Scientist: The target is a DUF3846 domain-containing protein from Eubacteriales: MKKETTIKVLMVEPGEHPKEVTLDNNLDALQKAVSIGCEDQGLIEIIGLEDGICLLCNEEGKLLQLEGNRRVGDDIITGVFYILGEDGDGELTSLPQEAMDRYKERFGEPKRYTQSEIDKAMVMRFFYG

The starting nanobody, numbered sequentially, is: QVQLVESGGGLVQAGGSLRLSCAASGSTLRLVGMGWYRQAPGKQRDFLAVILVSGYTDYADSVKGRFTISRDNAKNTAYLQMNSLKVEDTAVYYCAAKGDPRGDGLYWGQGTQVTVSS

Predicted complex (target, then binder):
């Protein structure tokens, strides 16, 4: 049983401004949350961003060729993603408000990505690096 | 767990052609891309070519126009058609593949020797 049964997180959709949402904090709900617009419920991927903060996205976003969303580091994340907290035991938590405000600003300006841009970024990050 | 097995290497005269194959197998095959690299003795492993699930391809300048990467999705197999081979193409050729779970690593094959004689 997780410490928080619901969590307040930042939702970032392709082409949309970020927004605060509440998710049920269980695997099925998280899998549904990353599968918006998909025919099948996908698997989750969790990417560490900084101490106590991570990114939740569809593990198969590249395989499914989901829409390009935002650049994060050297990669372009595809499909919807969420910014949320993580404790020292790896449990997902609500995003602290100061981080909520920081990431809203960071991801506030949507961009469009061509499939070519996504593919080039993936080649550079995974095959050249 | 993914396993990659290269084949098609061997001895060929300069100006000749070879076709390498890389068959991927495993219990869960979620490959977003496959690529080819090569390594001559005492040198670093060099990138040659990549093909992504989208069909996107890229090539190192040194082989562009002479090498063609392709993929048979039904067989989970990548191919490297090598034409106009030169003595400097002599190396061990490695297949690599990228899964779609987290992490930066590639799966690697054992390599196949290509030797180009003058």
């Amino acid at each position: 049983m997780k410490k928080e049964t619901t969590i307040k997180v930042l939702m970032v959709e392709p082409g949309e401004h970020p927004k605060e949402v509440t998710l049920d904090n269980n695997l099925d709900a998280l899998q549904k949350a990353v599968s918006i617009g998909c025919e099948d419920q996908g698997l989750i991927e969790i990417i560490g961003l900084e101490d106590g903060i991570c990114l939740l996205c569809n593990e198969e976003g590249k395989l499914l060729q989901l829409e390009g969303n935002r650049r994060v580091g050297d990669d372009i994340i595809t499909g919807v993603f969420y910014i949320l907290g993580e404790d020292g035991d790896g449990e997902l938590t609500s995003l602290p408000q100061e981080a909520m405000d920081r990431y809203k600003e960071r991801f506030g300006e949507p961009k469009r990505y061509t499939q070519s841009e996504i593919d080039k970024a993936m080649v550079m990050r995974f095959f050249y690096g | 767990q993914v396993q990659l097995v290269e084949s098609g290497g061997g001895l060929v005269q300069a100006g000749g052609s070879l076709r390498l194959s890389c068959a991927a197998s495993g219990s869960t095959l979620r490959l977003v891309g496959m690529g080819w690299y090569r390594q001559a003795p005492g040198k670093q492993r060099d990138f040659l070519a990549v093909i992504l699930v989208s069909g996107y391809t890229d090539y190192a300048d040194s082989v562009k126009g002479r090498f063609t990467i392709s993929r048979d999705n039904a067989k989970n197999t990548a191919y490297l058609q090598m034409n106009s081979l030169k003595v400097e193409d002599t190396a061990v050729y490695y297949c690599a593949a990228k899964g779609d779970p987290r992490g930066d690593g590639l799966y690697w094959g054992q390599g196949t020797q290509v030797t180009v004689s003058s």

Colleague: Every structure and binding effect here comes from computation, not experiment.

Scientist: The first round is Y56R+K98H. The binder's Y56, in CDR2, lies against target D119, K120 and V123, and its K98, in CDR3, against target F126 and F127. What happens?

Colleague: It scores far below the start, which remains the reference. No reliable pose emerges, so neither replacement can be singled out.

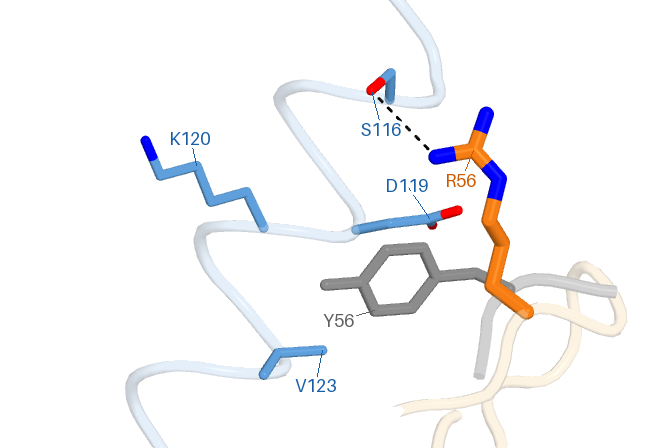
Y56R beside target D119, K120 and V123, with the old side chain gray, the new orange and target residues blue. In every panel, a dashed line is a polar contact in that particular model; the text counts only contacts that most of the models share.

Scientist: What about R102Y in CDR3, where the arginine touches target E45?

Colleague: Predicted binding is about unchanged, so the reference stays. Tyrosine also reaches target I47, C57 and I77, without evident benefit.

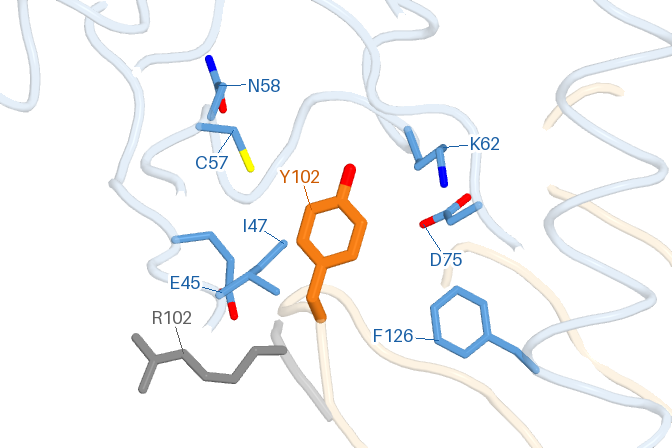
R102Y among target E45, I47 and C57.

Scientist: And R102Y+G103N? The binder's neighboring glycine only grazes target F126.

Colleague: A predicted gain, and the new reference. The tyrosine hydrogen-bonds to target D75, and the asparagine to target E45. Since R102Y alone is neutral, G103N makes the difference in this pairing, perhaps by supplying a side chain that reaches E45.

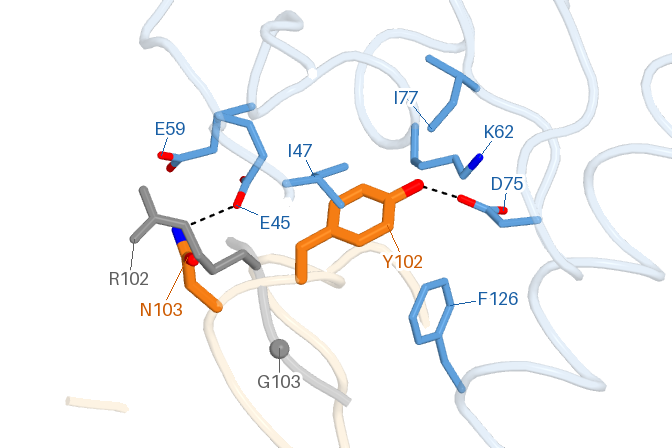
R102Y+G103N with target E45, I47, D75 and F126.

Scientist: Next is D58I+Y102L. The CDR2 aspartate hydrogen-bonds to target Y128, while the tyrosine touches target E45, I47, D75, I77 and F126.

Colleague: The predicted loss is large. Isoleucine trades the hydrogen bond for contact with target V123, and leucine keeps only F126. Either forfeited interaction could matter.

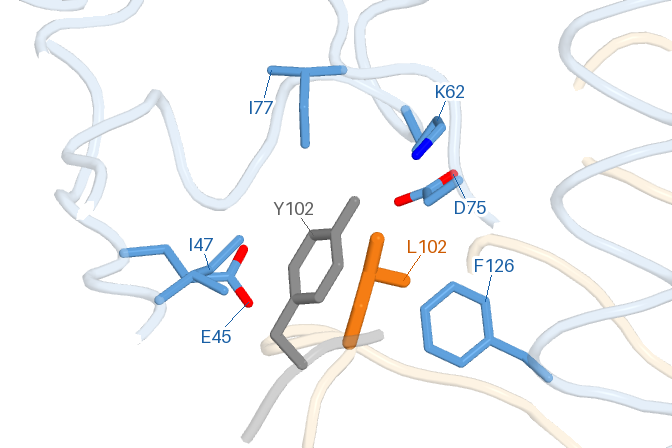
Y102L with target E45, I47, I77 and F126.

Scientist: How does L31R+D100P fare? The CDR1 leucine brushes target L63, and the CDR3 aspartate sits near target E45 and E59.

Colleague: It scores above the reference and takes its place. Arginine still hardly meets L63, while proline rests against target E59 and E60. Binder Y102 and N103 gain backbone hydrogen bonds to E45, though the bond to target D75 goes. Removing a negative charge beside glutamates plausibly helps, but neither replacement is tested alone.

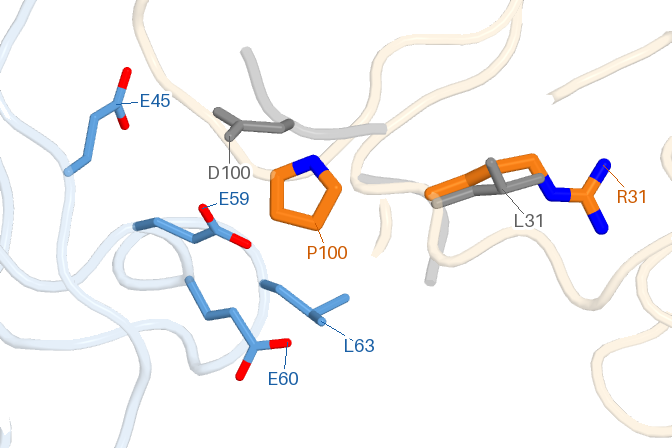
L31R+D100P near target E45, E59, E60 and L63.

Scientist: Then K98F+Y102D? The lysine lies along target F126 and F127. The tyrosine now contacts target E45, I47, C57, K62 and I77 and hydrogen-bonds to T78.

Colleague: That is predicted to diminish binding. Phenylalanine keeps the lysine's partners and adds target M122, but aspartate finds no lasting contact. Losing the tyrosine's broad footprint is a likely cause, though the pair leaves that open.

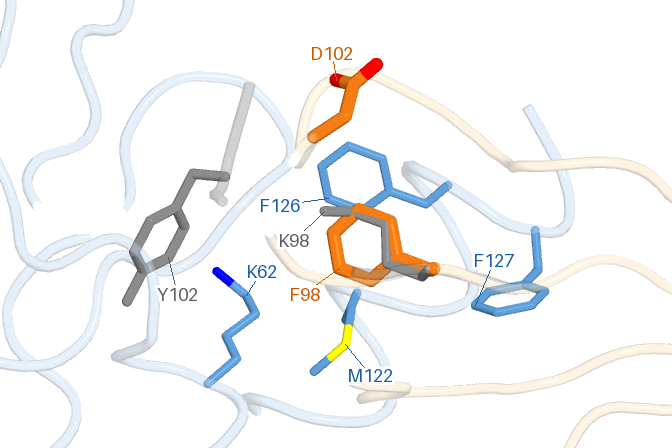
K98F+Y102D with target K62, M122, F126 and F127, the old binder overlaid on the new pose.

Scientist: Consider P101S+Y102R, which replaces that same tyrosine and a CDR3 proline touching target E59.

Colleague: It scores about level, and the reference holds. Serine hydrogen-bonds to target E45. Arginine forms a salt bridge with target D75 but approaches the target's positive R125, so favorable and unfavorable effects may cancel.

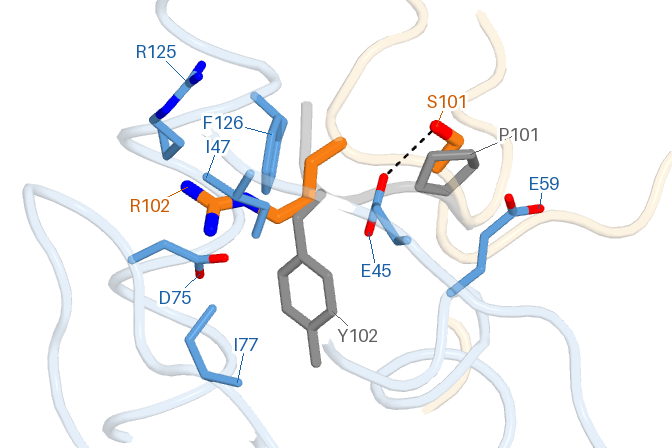
P101S+Y102R with target E45, E59, D75 and R125.

Scientist: What of V50M+P100S? The CDR2 valine sits against target V123 and F127, the proline against target E59 and E60.

Colleague: A large predicted loss, with no dependable pose to inspect. Methionine might crowd the hydrophobic contact, or serine might loosen the loop, but both are conjecture.

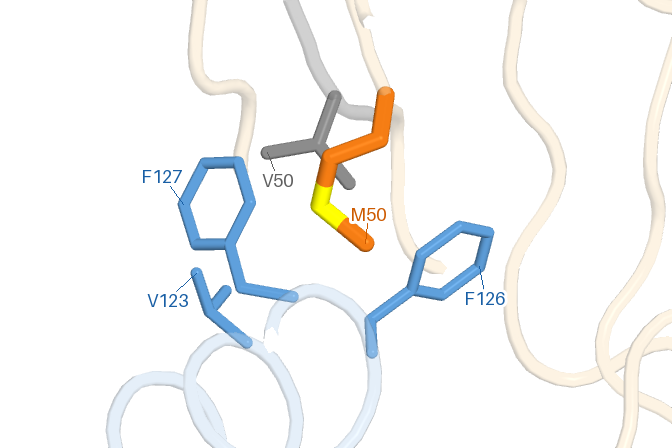
V50M beside target V123, F126 and F127.

Scientist: This round is R30H+Y102E. Besides the tyrosine, it replaces a CDR1 arginine that forms a salt bridge with target E60 and touches L63.

Colleague: It scores below the reference. Histidine makes no stable contact. Glutamate pairs with target K62 but sits near the target's negative E45. The lost salt bridge, the missing ring and repulsion could each contribute.

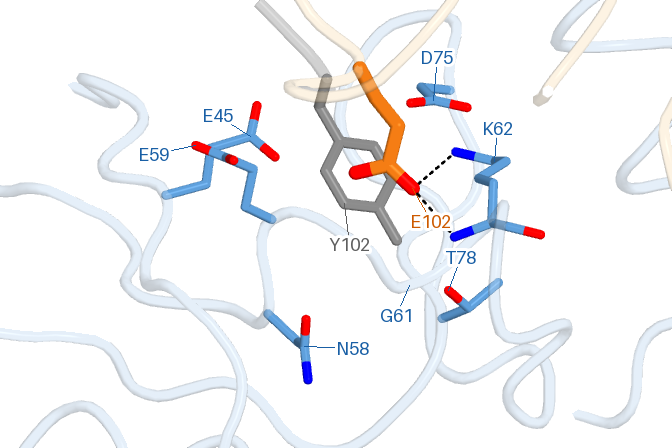
Y102E among target E45, K62 and T78.

Scientist: And V32T+S54M? The CDR1 valine nestles among target K62, L63 and M122. The CDR2 serine touches target Q115 and hydrogen-bonds to D119.

Colleague: Predicted binding falls sharply. Threonine loses L63, and methionine abandons both serine partners for target Q65. Added polarity at a greasy contact, or the missing hydrogen bond, may be responsible.

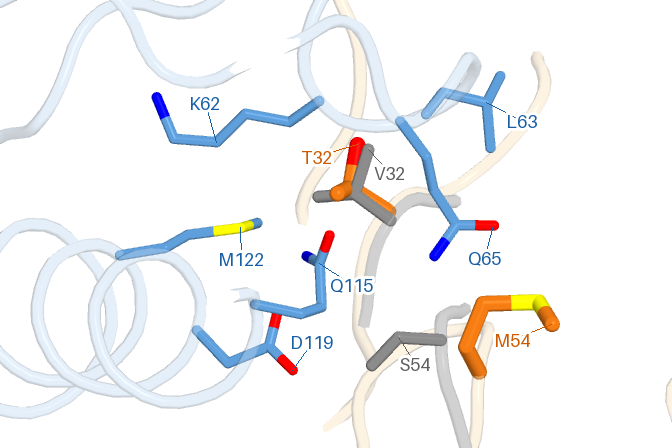
V32T+S54M with target L63, Q65, Q115 and D119.

Scientist: What does P101S do alone, at the proline touching target E59?

Colleague: It is predicted to boost binding and becomes the reference. Serine keeps E59 and hydrogen-bonds to target E45, while binder Y102 gains a backbone hydrogen bond to target R125. A hydroxyl seems to suit this acidic patch, and Y102R apparently offsets that benefit in the earlier pair.

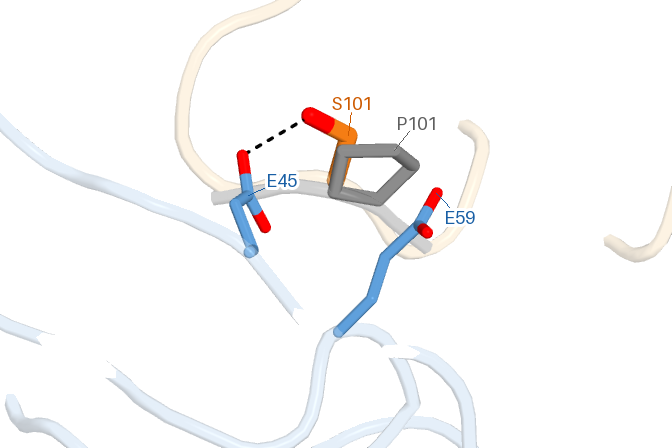
P101S beside target E45 and E59.

Scientist: Now N103T. The asparagine hydrogen-bonds to target E45 through both backbone and side chain, and to the backbone of target I46.

Colleague: No appreciable predicted change, so asparagine stays. Threonine keeps both bonds to E45 and exchanges I46 for contact with target I47, apparently an even trade.

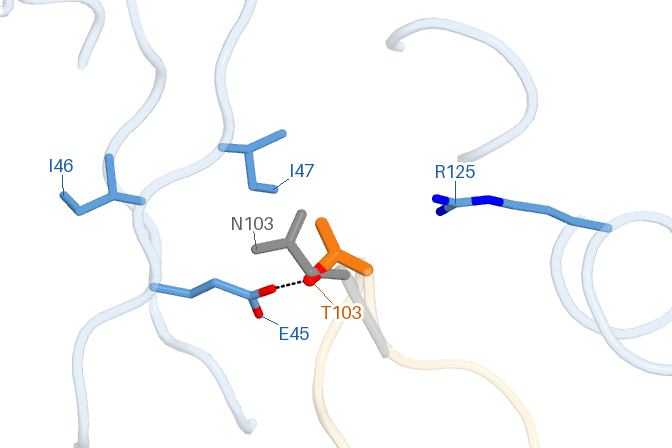
N103T with target E45, I46 and I47.

Scientist: How about P100F, where the proline now rests on target E60?

Colleague: That brings a predicted loss. Phenylalanine touches more, namely target E59, E60 and L63, but binder Y102 loses its backbone bond to target R125. Proline's rigidity may shape the loop in a way extra contact cannot replace.

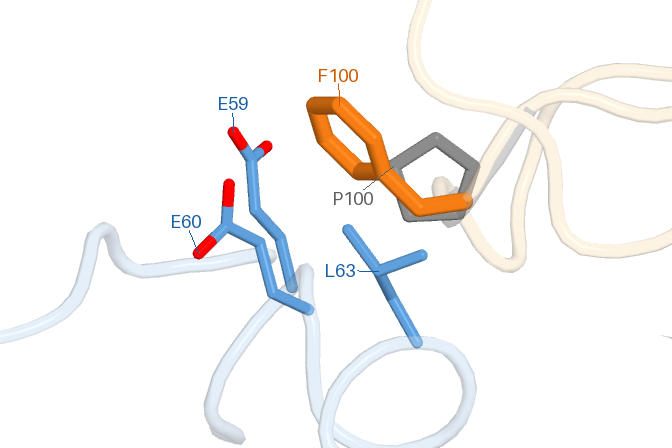
P100F near target E59, E60 and L63.

Scientist: And S54T, at the serine meeting target Q115 and D119?

Colleague: It scores roughly even with the reference, which stands. Threonine retains the hydrogen bond to D119 and adds contact with target Q65, suggesting either small hydroxyl side chain serves.

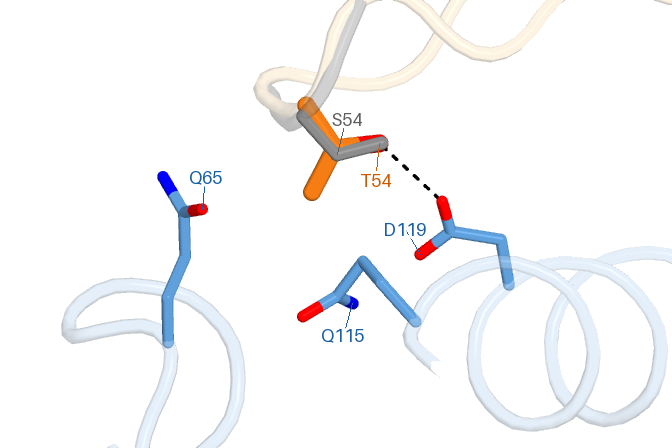
S54T with target Q65, Q115 and D119.

Scientist: Take Y56P+G105D. The tyrosine covers target D119, K120 and V123, and the CDR3 glycine skims target F126.

Colleague: It is predicted to diminish binding greatly. Proline keeps only D119, aspartate has no consistent partner, and the pose shifts, pulling binder R30 and V32 off target L63. Both rounds replacing binder Y56 fare badly, hinting that its ring matters, though neither isolates it.

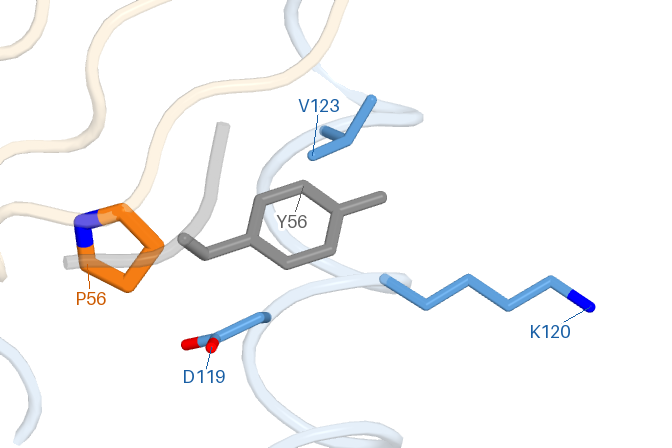
Y56P beside target D119, K120 and V123.

Scientist: What about N103L, at the asparagine bonded to target E45 and I46?

Colleague: Predicted binding holds steady, and the reference is kept. Leucine preserves the backbone bond to E45 and leans on target E45 and I47, so side-chain hydrogen bonds appear dispensable here.

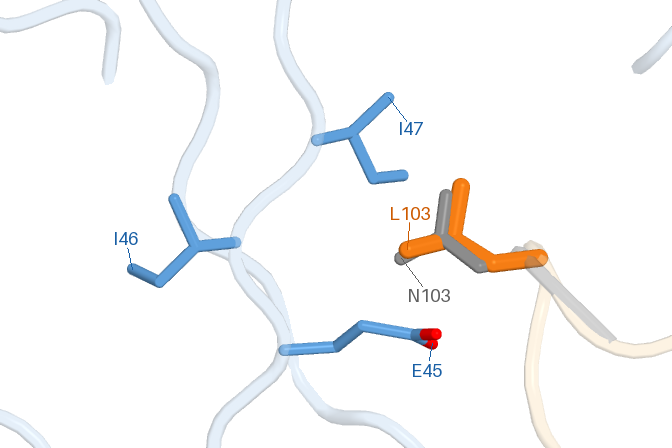
N103L with target E45, I46 and I47.

Scientist: Which design is best overall?

Colleague: The one carrying L31R+D100P+P101S+R102Y+G103N. It scores far above the start, with a confidently predicted interface: QVQLVESGGGLVQAGGSLRLSCAASGSTLRRVGMGWYRQAPGKQRDFLAVILVSGYTDYADSVKGRFTISRDNAKNTAYLQMNSLKVEDTAVYYCAAKGPSYNDGLYWGQGTQVTVSS

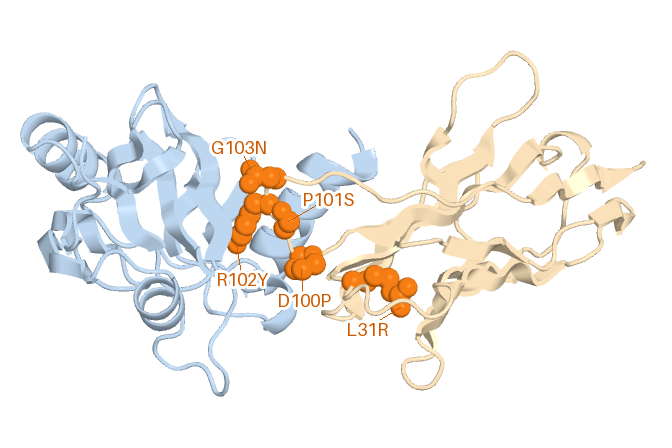
The final complex, with the target pale blue, the binder pale orange and side chains differing from the start as orange spheres.

Scientist: So what does this target want from a binder?

Colleague: The predictions favor an uncharged stretch of CDR3 against the target's acidic E45, E59 and E60. In the binder, that means proline at 100, serine at 101, and backbone hydrogen bonds from 102 and 103. In this setting tyrosine is preferred at 102, spanning target I47, C57, K62 and I77, while 103 accepts asparagine, threonine or leucine.

They also favor keeping the contacts along the target's helical stretch from D119 to Y128. Binder V32, F47, V50, L52, Y56 and L106 supply hydrophobic or aromatic surface, K98 lies along the target's phenylalanines, and Y37, D58 and a small hydroxyl at 54 supply hydrogen bonds. Binder R30 adds a salt bridge to target E60. Most of this rests on modelled contacts or paired replacements, so individual requirements are less certain.

The predictions disfavor phenylalanine at binder position 100 and, on paired evidence only, acids or leucine at 102, methionine at 50 or 54, and giving up R30, V32, Y56 or D58. Extra contacts alone do not ensure a predicted gain.